Student: The target is a YbjN domain-containing protein: MEQFRTYFMFRGEDDQQIFSVRTFYDRSHQIDDKPQLLESVDDWNRRTLWPKVYTHTHDDGTVRLIGEAQMLIGMGVSLEHFVSSTVSWVRAAIEFDKWLVEQLGLEQEINEADKPEDDE

The starting binder is a nanobody: QVQLVESGGGLVQAGGSLRLSCTASGYTDNIVISAWYRQAPGKERELVAAILSQGRPAYADSVKGRFTISRDNTKNTVSLQMDSLKPEDTAVYYCNALNLFTKEKRLIMFWGQGTQVTVSS

Co-folded model of the target and the binder:
Amino acid sequence: MEQFRTYFMFRGEDDQQIFSVRTFYDRSHQIDDKPQLLESVDDWNRRTLWPKVYTHTHDDGTVRLIGEAQMLIGMGVSLEHFVSSTVSWVRAAIEFDKWLVEQLGLEQEINEADKPEDDE
Amino acid sequence: QVQLVESGGGLVQAGGSLRLSCTASGYTDNIVISAWYRQAPGKERELVAAILSQGRPAYADSVKGRFTISRDNTKNTVSLQMDSLKPEDTAVYYCNALNLFTKEKRLIMFWGQGTQVTVSS
């Protein structure tokens, strides 16, 4: 089962400080699959609020995905809003992984030989 | 399957200090947020302080400068140092942990049983 890791990052100073939740998805994709992967990622990004997802291509010819959500916090946010946003974004990161597995058919060879193919 | 146990509550005079401790046991992999909530009689439970897995703390305005949340990852312990206590801080304090189970693709919140803090004037 593929895993992912979520990091909390703070950038900027004073009233321009930004809080980011960044998720690194450990699943490796081959460079030859990148065009199809980009189409799936674009579909996710146009339909959902979080996370925004983008590719990172490694020197070894693999592609991995990064999901990210962010907000300005420099002018102040309530503790409750901060925690609620963090929870929502971590939950969204989980939902992206589930969605991607289904879209790319990564579990279909296990359970469903007759499932319709993706939109191509 | 995760159990949180609070300790360190008690009776203290206004202006005094207490240190609450919360120890997690069981399957504690990937705690994303640890937090302290409190509930005074007749009031709703409120979030007091939270700390992210990477150690960045955040506080409710009512406790900033007086309370400090900290985390010891080697002991799976989250502490709340409470200084300059006021009668308004009297409440049951609850430890809370939000766990990300990446294999199960679930985000699960766990609560402790609560510890009483009473600040007399």

How does it sit?

Tutor: With each chain numbered sequentially, binder CDR1 and CDR2 cover target F8, F10, F19, F82 and T86, while framework L47 rests on target L79, E80 and V83. CDR3 reaches target F4 and the helix running from V87 to K98. All structures and binding outcomes here are computed, not measured. We compare each variant with the reference, the best design so far.

Student: What about binder I33→D + Y59→F + L98→F + L100→R? I33 touches target T86, Y59 grazes L79, L98 meets V87, and L100 lies against F4, V90 and I94.

Tutor: This variant is predicted to diminish binding sharply, and no reliable pose emerges. Two charges replacing greasy contact residues are plausibly costly, though four swaps share the blame.

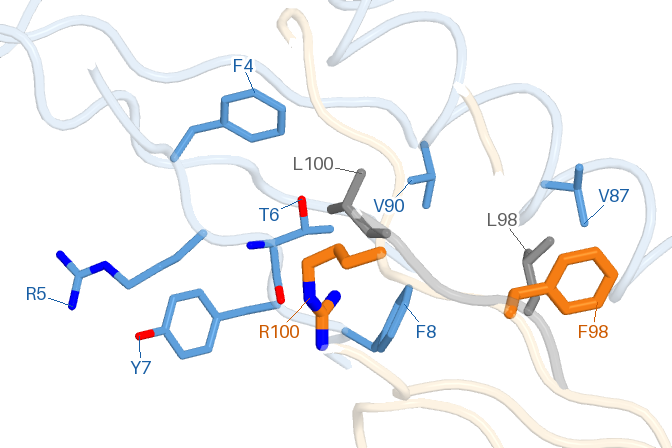
Binder L100→R and L98→F overlaid on the reference pose near target F4, V87 and V90, with old side chains gray, new ones orange and target residues blue. Throughout, dashed lines are the polar contacts of just the one model drawn; the text follows the consensus of the predictions, so the two can differ.

Student: And V32→I + L98→I? Binder V32 sits on target F8, and L98 on V87.

Tutor: The pair is predicted to boost binding and becomes the reference. I32 keeps F8 and adds V90, while I98 only brushes V87 and binder A58 eases off F82. Isoleucine's extra carbon at 32 may help bridge strand and helix.

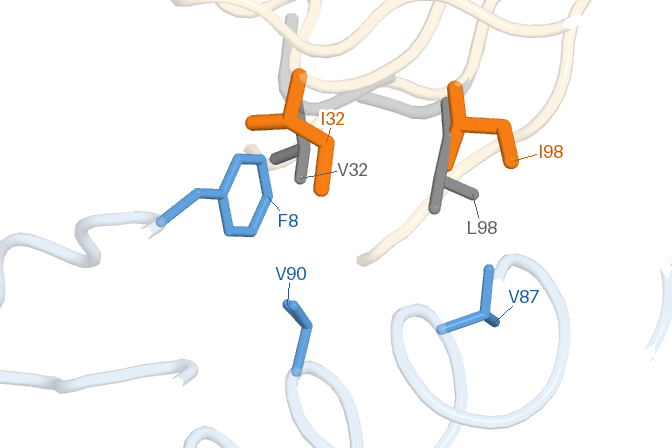
Binder V32→I and L98→I beside target F8, V87 and V90.

Student: A58→Q + T102→R? Binder A58 skims target L79 and F82, and T102 contacts F4.

Tutor: They are predicted to diminish binding greatly. Q58 meets F82 and R102 hydrogen-bonds to the F4 backbone, while binder Q54 loses its packing on F8. These contacts do not explain so large a drop.

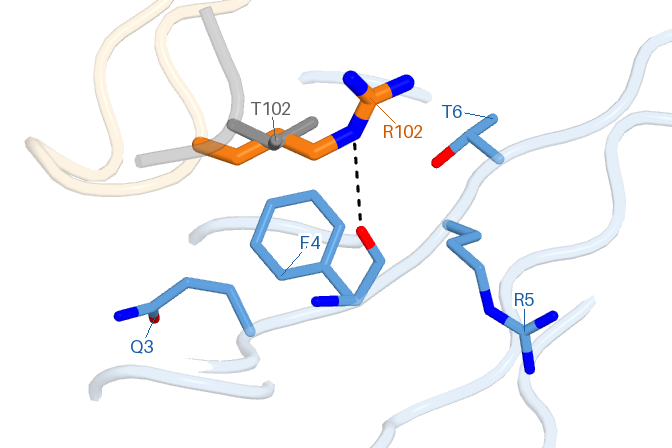
Binder T102→R near target Q3, F4, R5 and T6.

Student: I32→P + Y59→S? Binder I32 spans target F8 and V90, while Y59 hardly reaches L79.

Tutor: Together they are predicted to diminish binding. S59 stays peripheral, and P32 keeps F8 but loses V90, which fits the idea that the bridge matters.

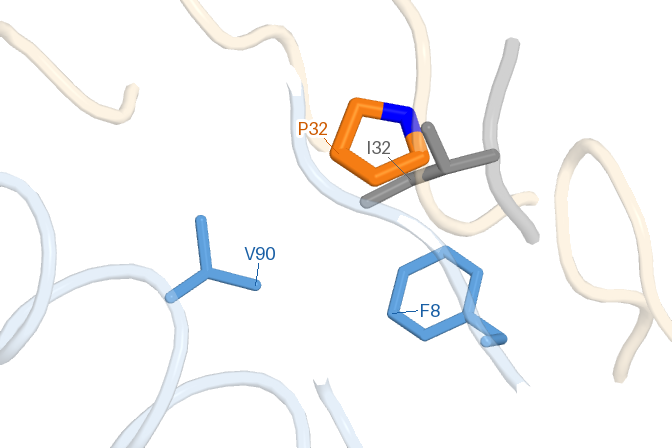
Binder I32→P with target F8 and V90.

Student: What of A50→I + K103→P + K105→N? Binder A50 grazes target L79 and V83, and K103 has no stable partner. K105 forms a salt bridge with D97 and leans on K98, near the like-charged R27.

Tutor: A steep fall in binding is predicted. I50 packs against L79, F82 and V83, and N105 against I94 and K98, but the salt bridge goes. Binder L100 also loses V90, and T102 loses F4, so CDR3 may be unsettled.

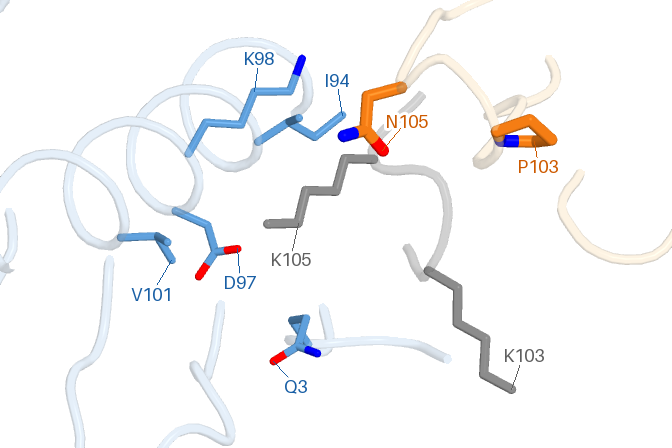
Binder K105→N and K103→P near target I94, D97 and K98.

Student: R56→M + Y59→K + L100→T? Binder R56 lies on target F10 and hydrogen-bonds to Q17, Y59 skims L79, and L100 covers F4, V90 and I94.

Tutor: This set is predicted to diminish binding. M56 retains F10 without the hydrogen bond, and K59 remains marginal. T100 only brushes V90 and I94, probably being too short and polar for that patch.

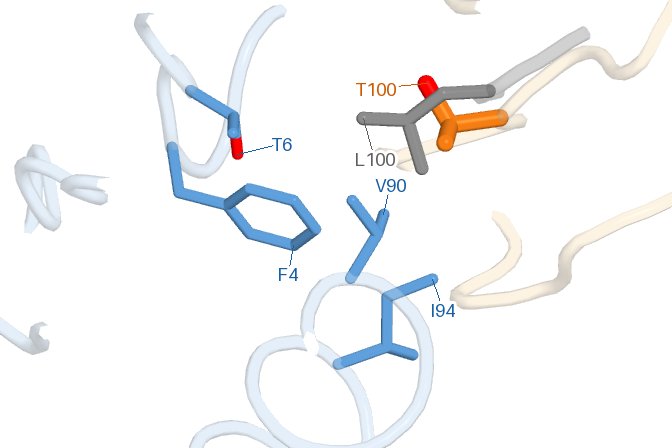
Binder L100→T among target F4, T6, V90 and I94.

Student: K105→I + R106→F? Binder K105 pairs with target D97, and R106 just reaches I94.

Tutor: These swaps are predicted to diminish binding markedly. I105 contacts Q3 and I94, F106 adds little, and binder T102 gains a backbone hydrogen bond with Q3. That apparently cannot make up for the lost charge pair.

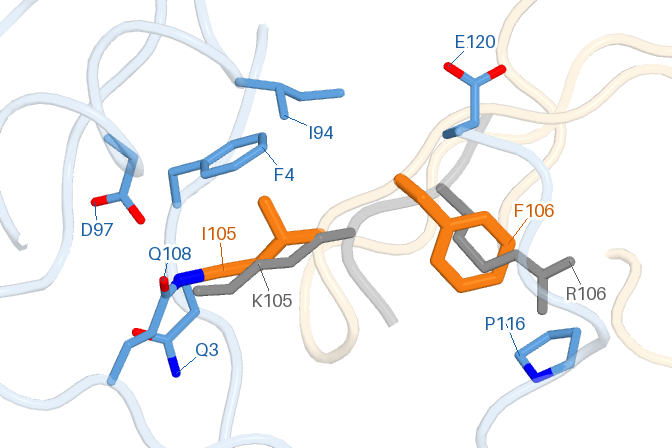
Binder K105→I and R106→F near target Q3, I94 and D97.

Student: How about I33→L + Q54→F + Y59→L + I98→M? Binder I33 meets target T86, and Q54 packs on F8 and hydrogen-bonds to its backbone. Y59 and I98 graze L79 and V87, respectively.

Tutor: The combination is predicted to diminish binding. F54 covers F8 and F10 without the hydrogen bond, M98 settles on V87, L33 slips from T86, and L59 changes little. No single cause stands out.

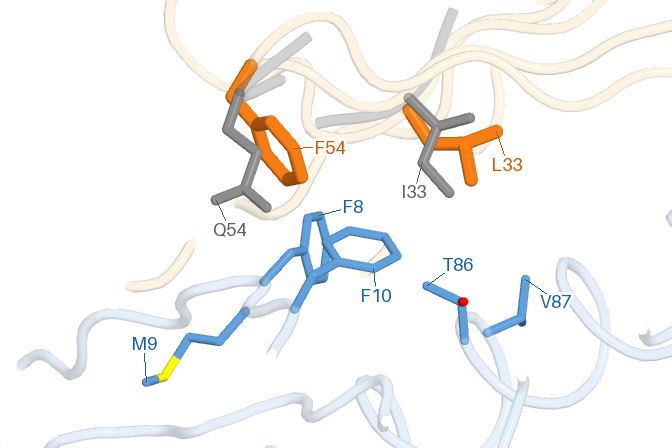
Binder Q54→F and I33→L near target F8, F10 and T86.

Student: Q54→G + K105→R + R106→K? Binder Q54 holds target F8, K105 pairs with D97, and R106 skims I94.

Tutor: This trio is predicted to boost binding, making it the reference. R105 preserves the salt bridge, K106 brushes I94 and D119, and G54 has no lasting contact, so Q54's hydrogen bond seems dispensable. Glycine might ease the loop's turn, but the contacts leave the gain unexplained.

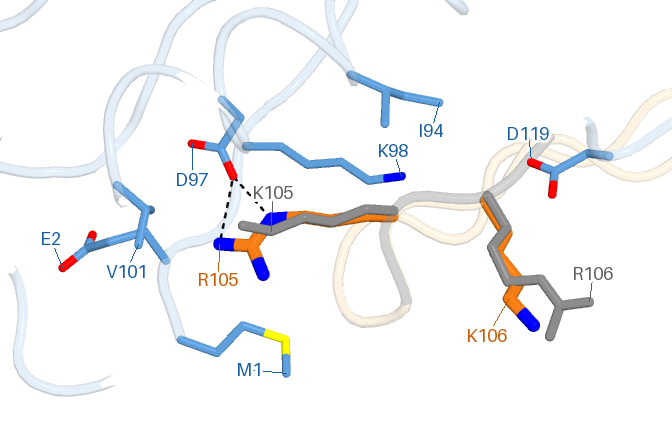
Binder K105→R and R106→K near target I94, D97, K98 and D119.

Student: Y59→F + L100→Y? Binder Y59 is at the edge by target L79, and L100 nestles against F4, V90 and I94.

Tutor: They are predicted to diminish binding severely, leaving no trustworthy pose. Tyrosine may be too bulky at 100, although F59 is not separately cleared.

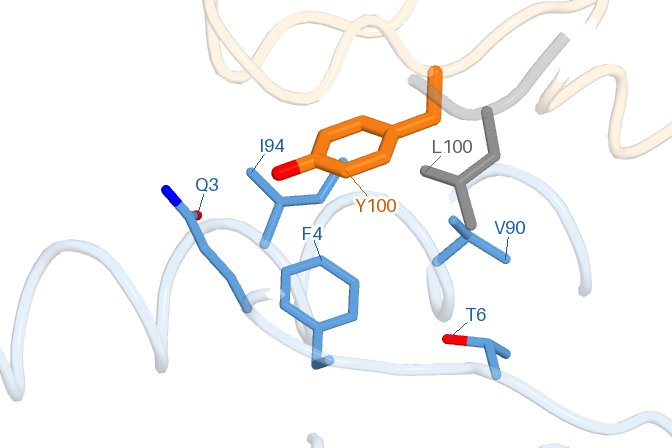
Binder L100→Y near target F4, V90 and I94.

Student: R56→P + T102→Y + R105→Y? Binder R56 contacts target F10 and Q17, T102 touches F4, and R105 pairs with D97.

Tutor: Predicted binding diminishes greatly. P56 keeps only F10, which binder L52 loses, and Y102 meets E2 and F4. Y105 packs widely and hydrogen-bonds to D97, but a neutral bond may be a poor substitute for the salt bridge.

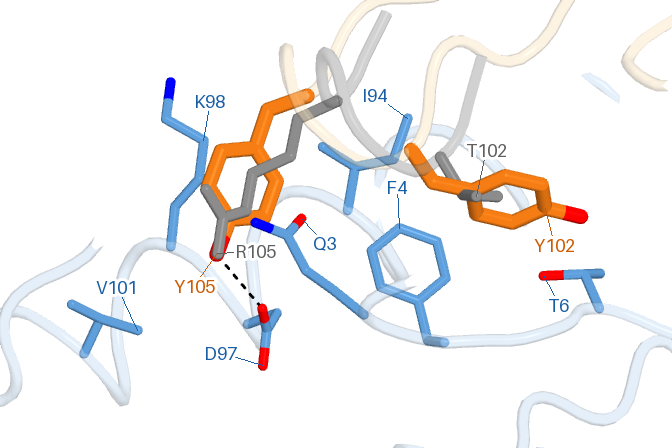
Binder R105→Y and T102→Y near target F4, I94, D97 and K98.

Student: L100→A + R105→K? Binder L100 covers target F4, V90 and I94, and R105 engages D97 and K98.

Tutor: This is predicted to diminish binding strongly. K105 keeps those partners, whereas A100 scarcely reaches V90, and binder R56 loses Q17. Since lysine served at 105 earlier, the vacated hydrophobic patch is the likelier cause.

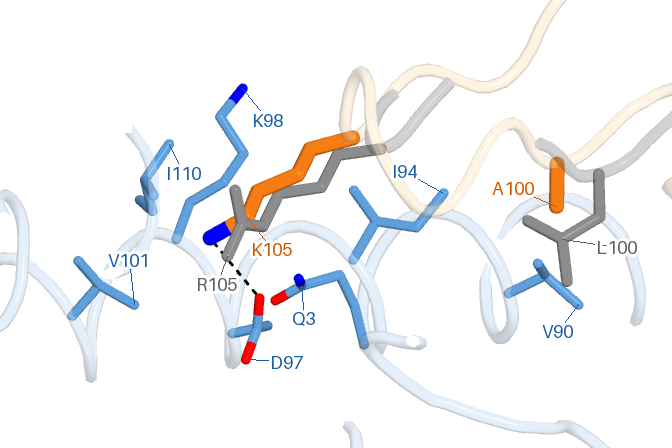
Binder R105→K and L100→A near target V90, I94, D97 and K98.

Student: R105→Q + L107→R? Binder R105 pairs with target D97, and L107 lies along V87, V90 and R91.

Tutor: The prediction is heavily diminished binding, with no dependable pose. Glutamine cannot form the salt bridge, and arginine at 107 would bring charge onto two valines beside target R91. Either could hurt.

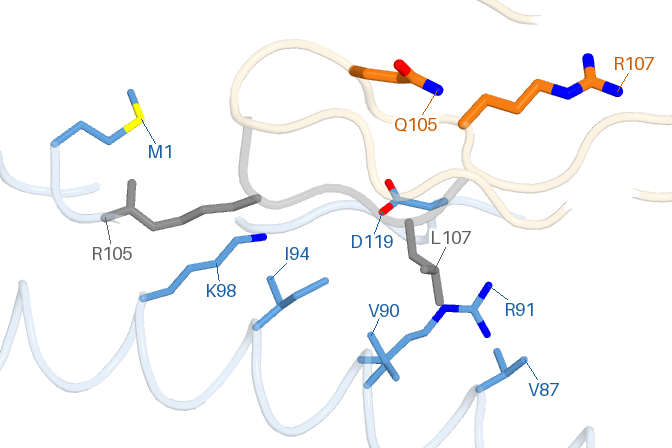
Binder R105→Q and L107→R overlaid on the reference pose near target V87, V90, R91 and K98.

Student: I32→W + S53→G + R56→T + Y59→Q? Binder I32 bridges target F8 and V90, S53 grazes F8, R56 holds F10 and Q17, and Y59 skims L79.

Tutor: These are predicted to diminish binding by a wide margin. W32 adds T86 and V87, but G53 and T56 lose touch and Q59 stays peripheral. Binder I33 loses T86 and L52 loses F19, perhaps because tryptophan crowds its neighbors.

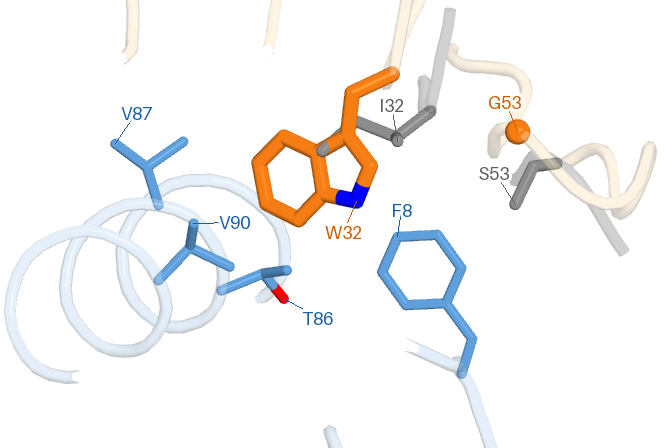
Binder I32→W and S53→G near target F8, T86, V87 and V90.

Student: S53→R + G55→L + A58→Q + I98→V? Binder G55 has no regular partner, while S53, A58 and I98 brush target F8, L79 and V87, respectively.

Tutor: This variant is predicted to boost binding and becomes the reference. L55 packs against F8, M9, F10 and F19, and R53 lies on F8 and hydrogen-bonds to the T6 backbone. Q58 is marginal and V98 loses contact. Binder R105 gains a hydrogen bond to Q3, while R56 loses Q17 and L52 trades F10 for T86. Fuller coverage of the aromatic strands probably helps, though no swap is isolated.

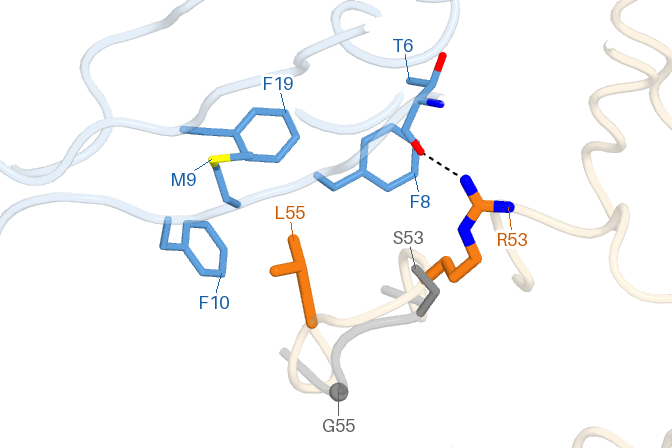
Binder G55→L and S53→R against target T6, F8, M9, F10 and F19.

Student: Which design is best overall?

Tutor: That one, with a confidently modelled interface and far stronger predicted binding than the start. It carries V32→I + S53→R + Q54→G + G55→L + A58→Q + L98→V + K105→R + R106→K.

Its sequence is: QVQLVESGGGLVQAGGSLRLSCTASGYTDNIIISAWYRQAPGKERELVAAILRGLRPQYADSVKGRFTISRDNTKNTVSLQMDSLKPEDTAVYYCNAVNLFTKERKLIMFWGQGTQVTVSS

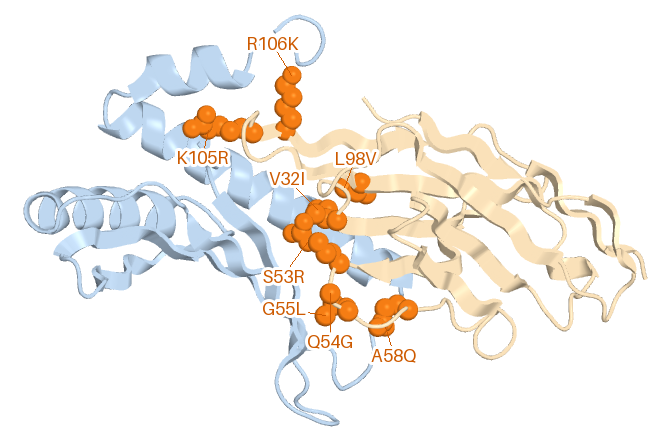
The whole final complex, with the target pale blue, the binder pale orange and side chains that differ from the start as orange spheres.

Student: So what does this target want?

Tutor: The predictions favor medium-sized aliphatic side chains on its hydrophobic face: binder I32 across target F8 and V90, L52 and L55 on the phenylalanine cluster, L100 on F4, V90 and I94, and L107 on V90 and R91. Framework L47 covers target L79 and V83 throughout the step from start to final design. They also favor arginine or lysine at binder 105, facing target D97, and accommodate R53 reaching the target's strand backbone.

They disfavor shrinking, enlarging or charging binder 100, neutralizing 105, and proline or tryptophan at 32, although each change came with other swaps. Extra contacts alone are a poor guide, since several variants gain them while predicted binding falls.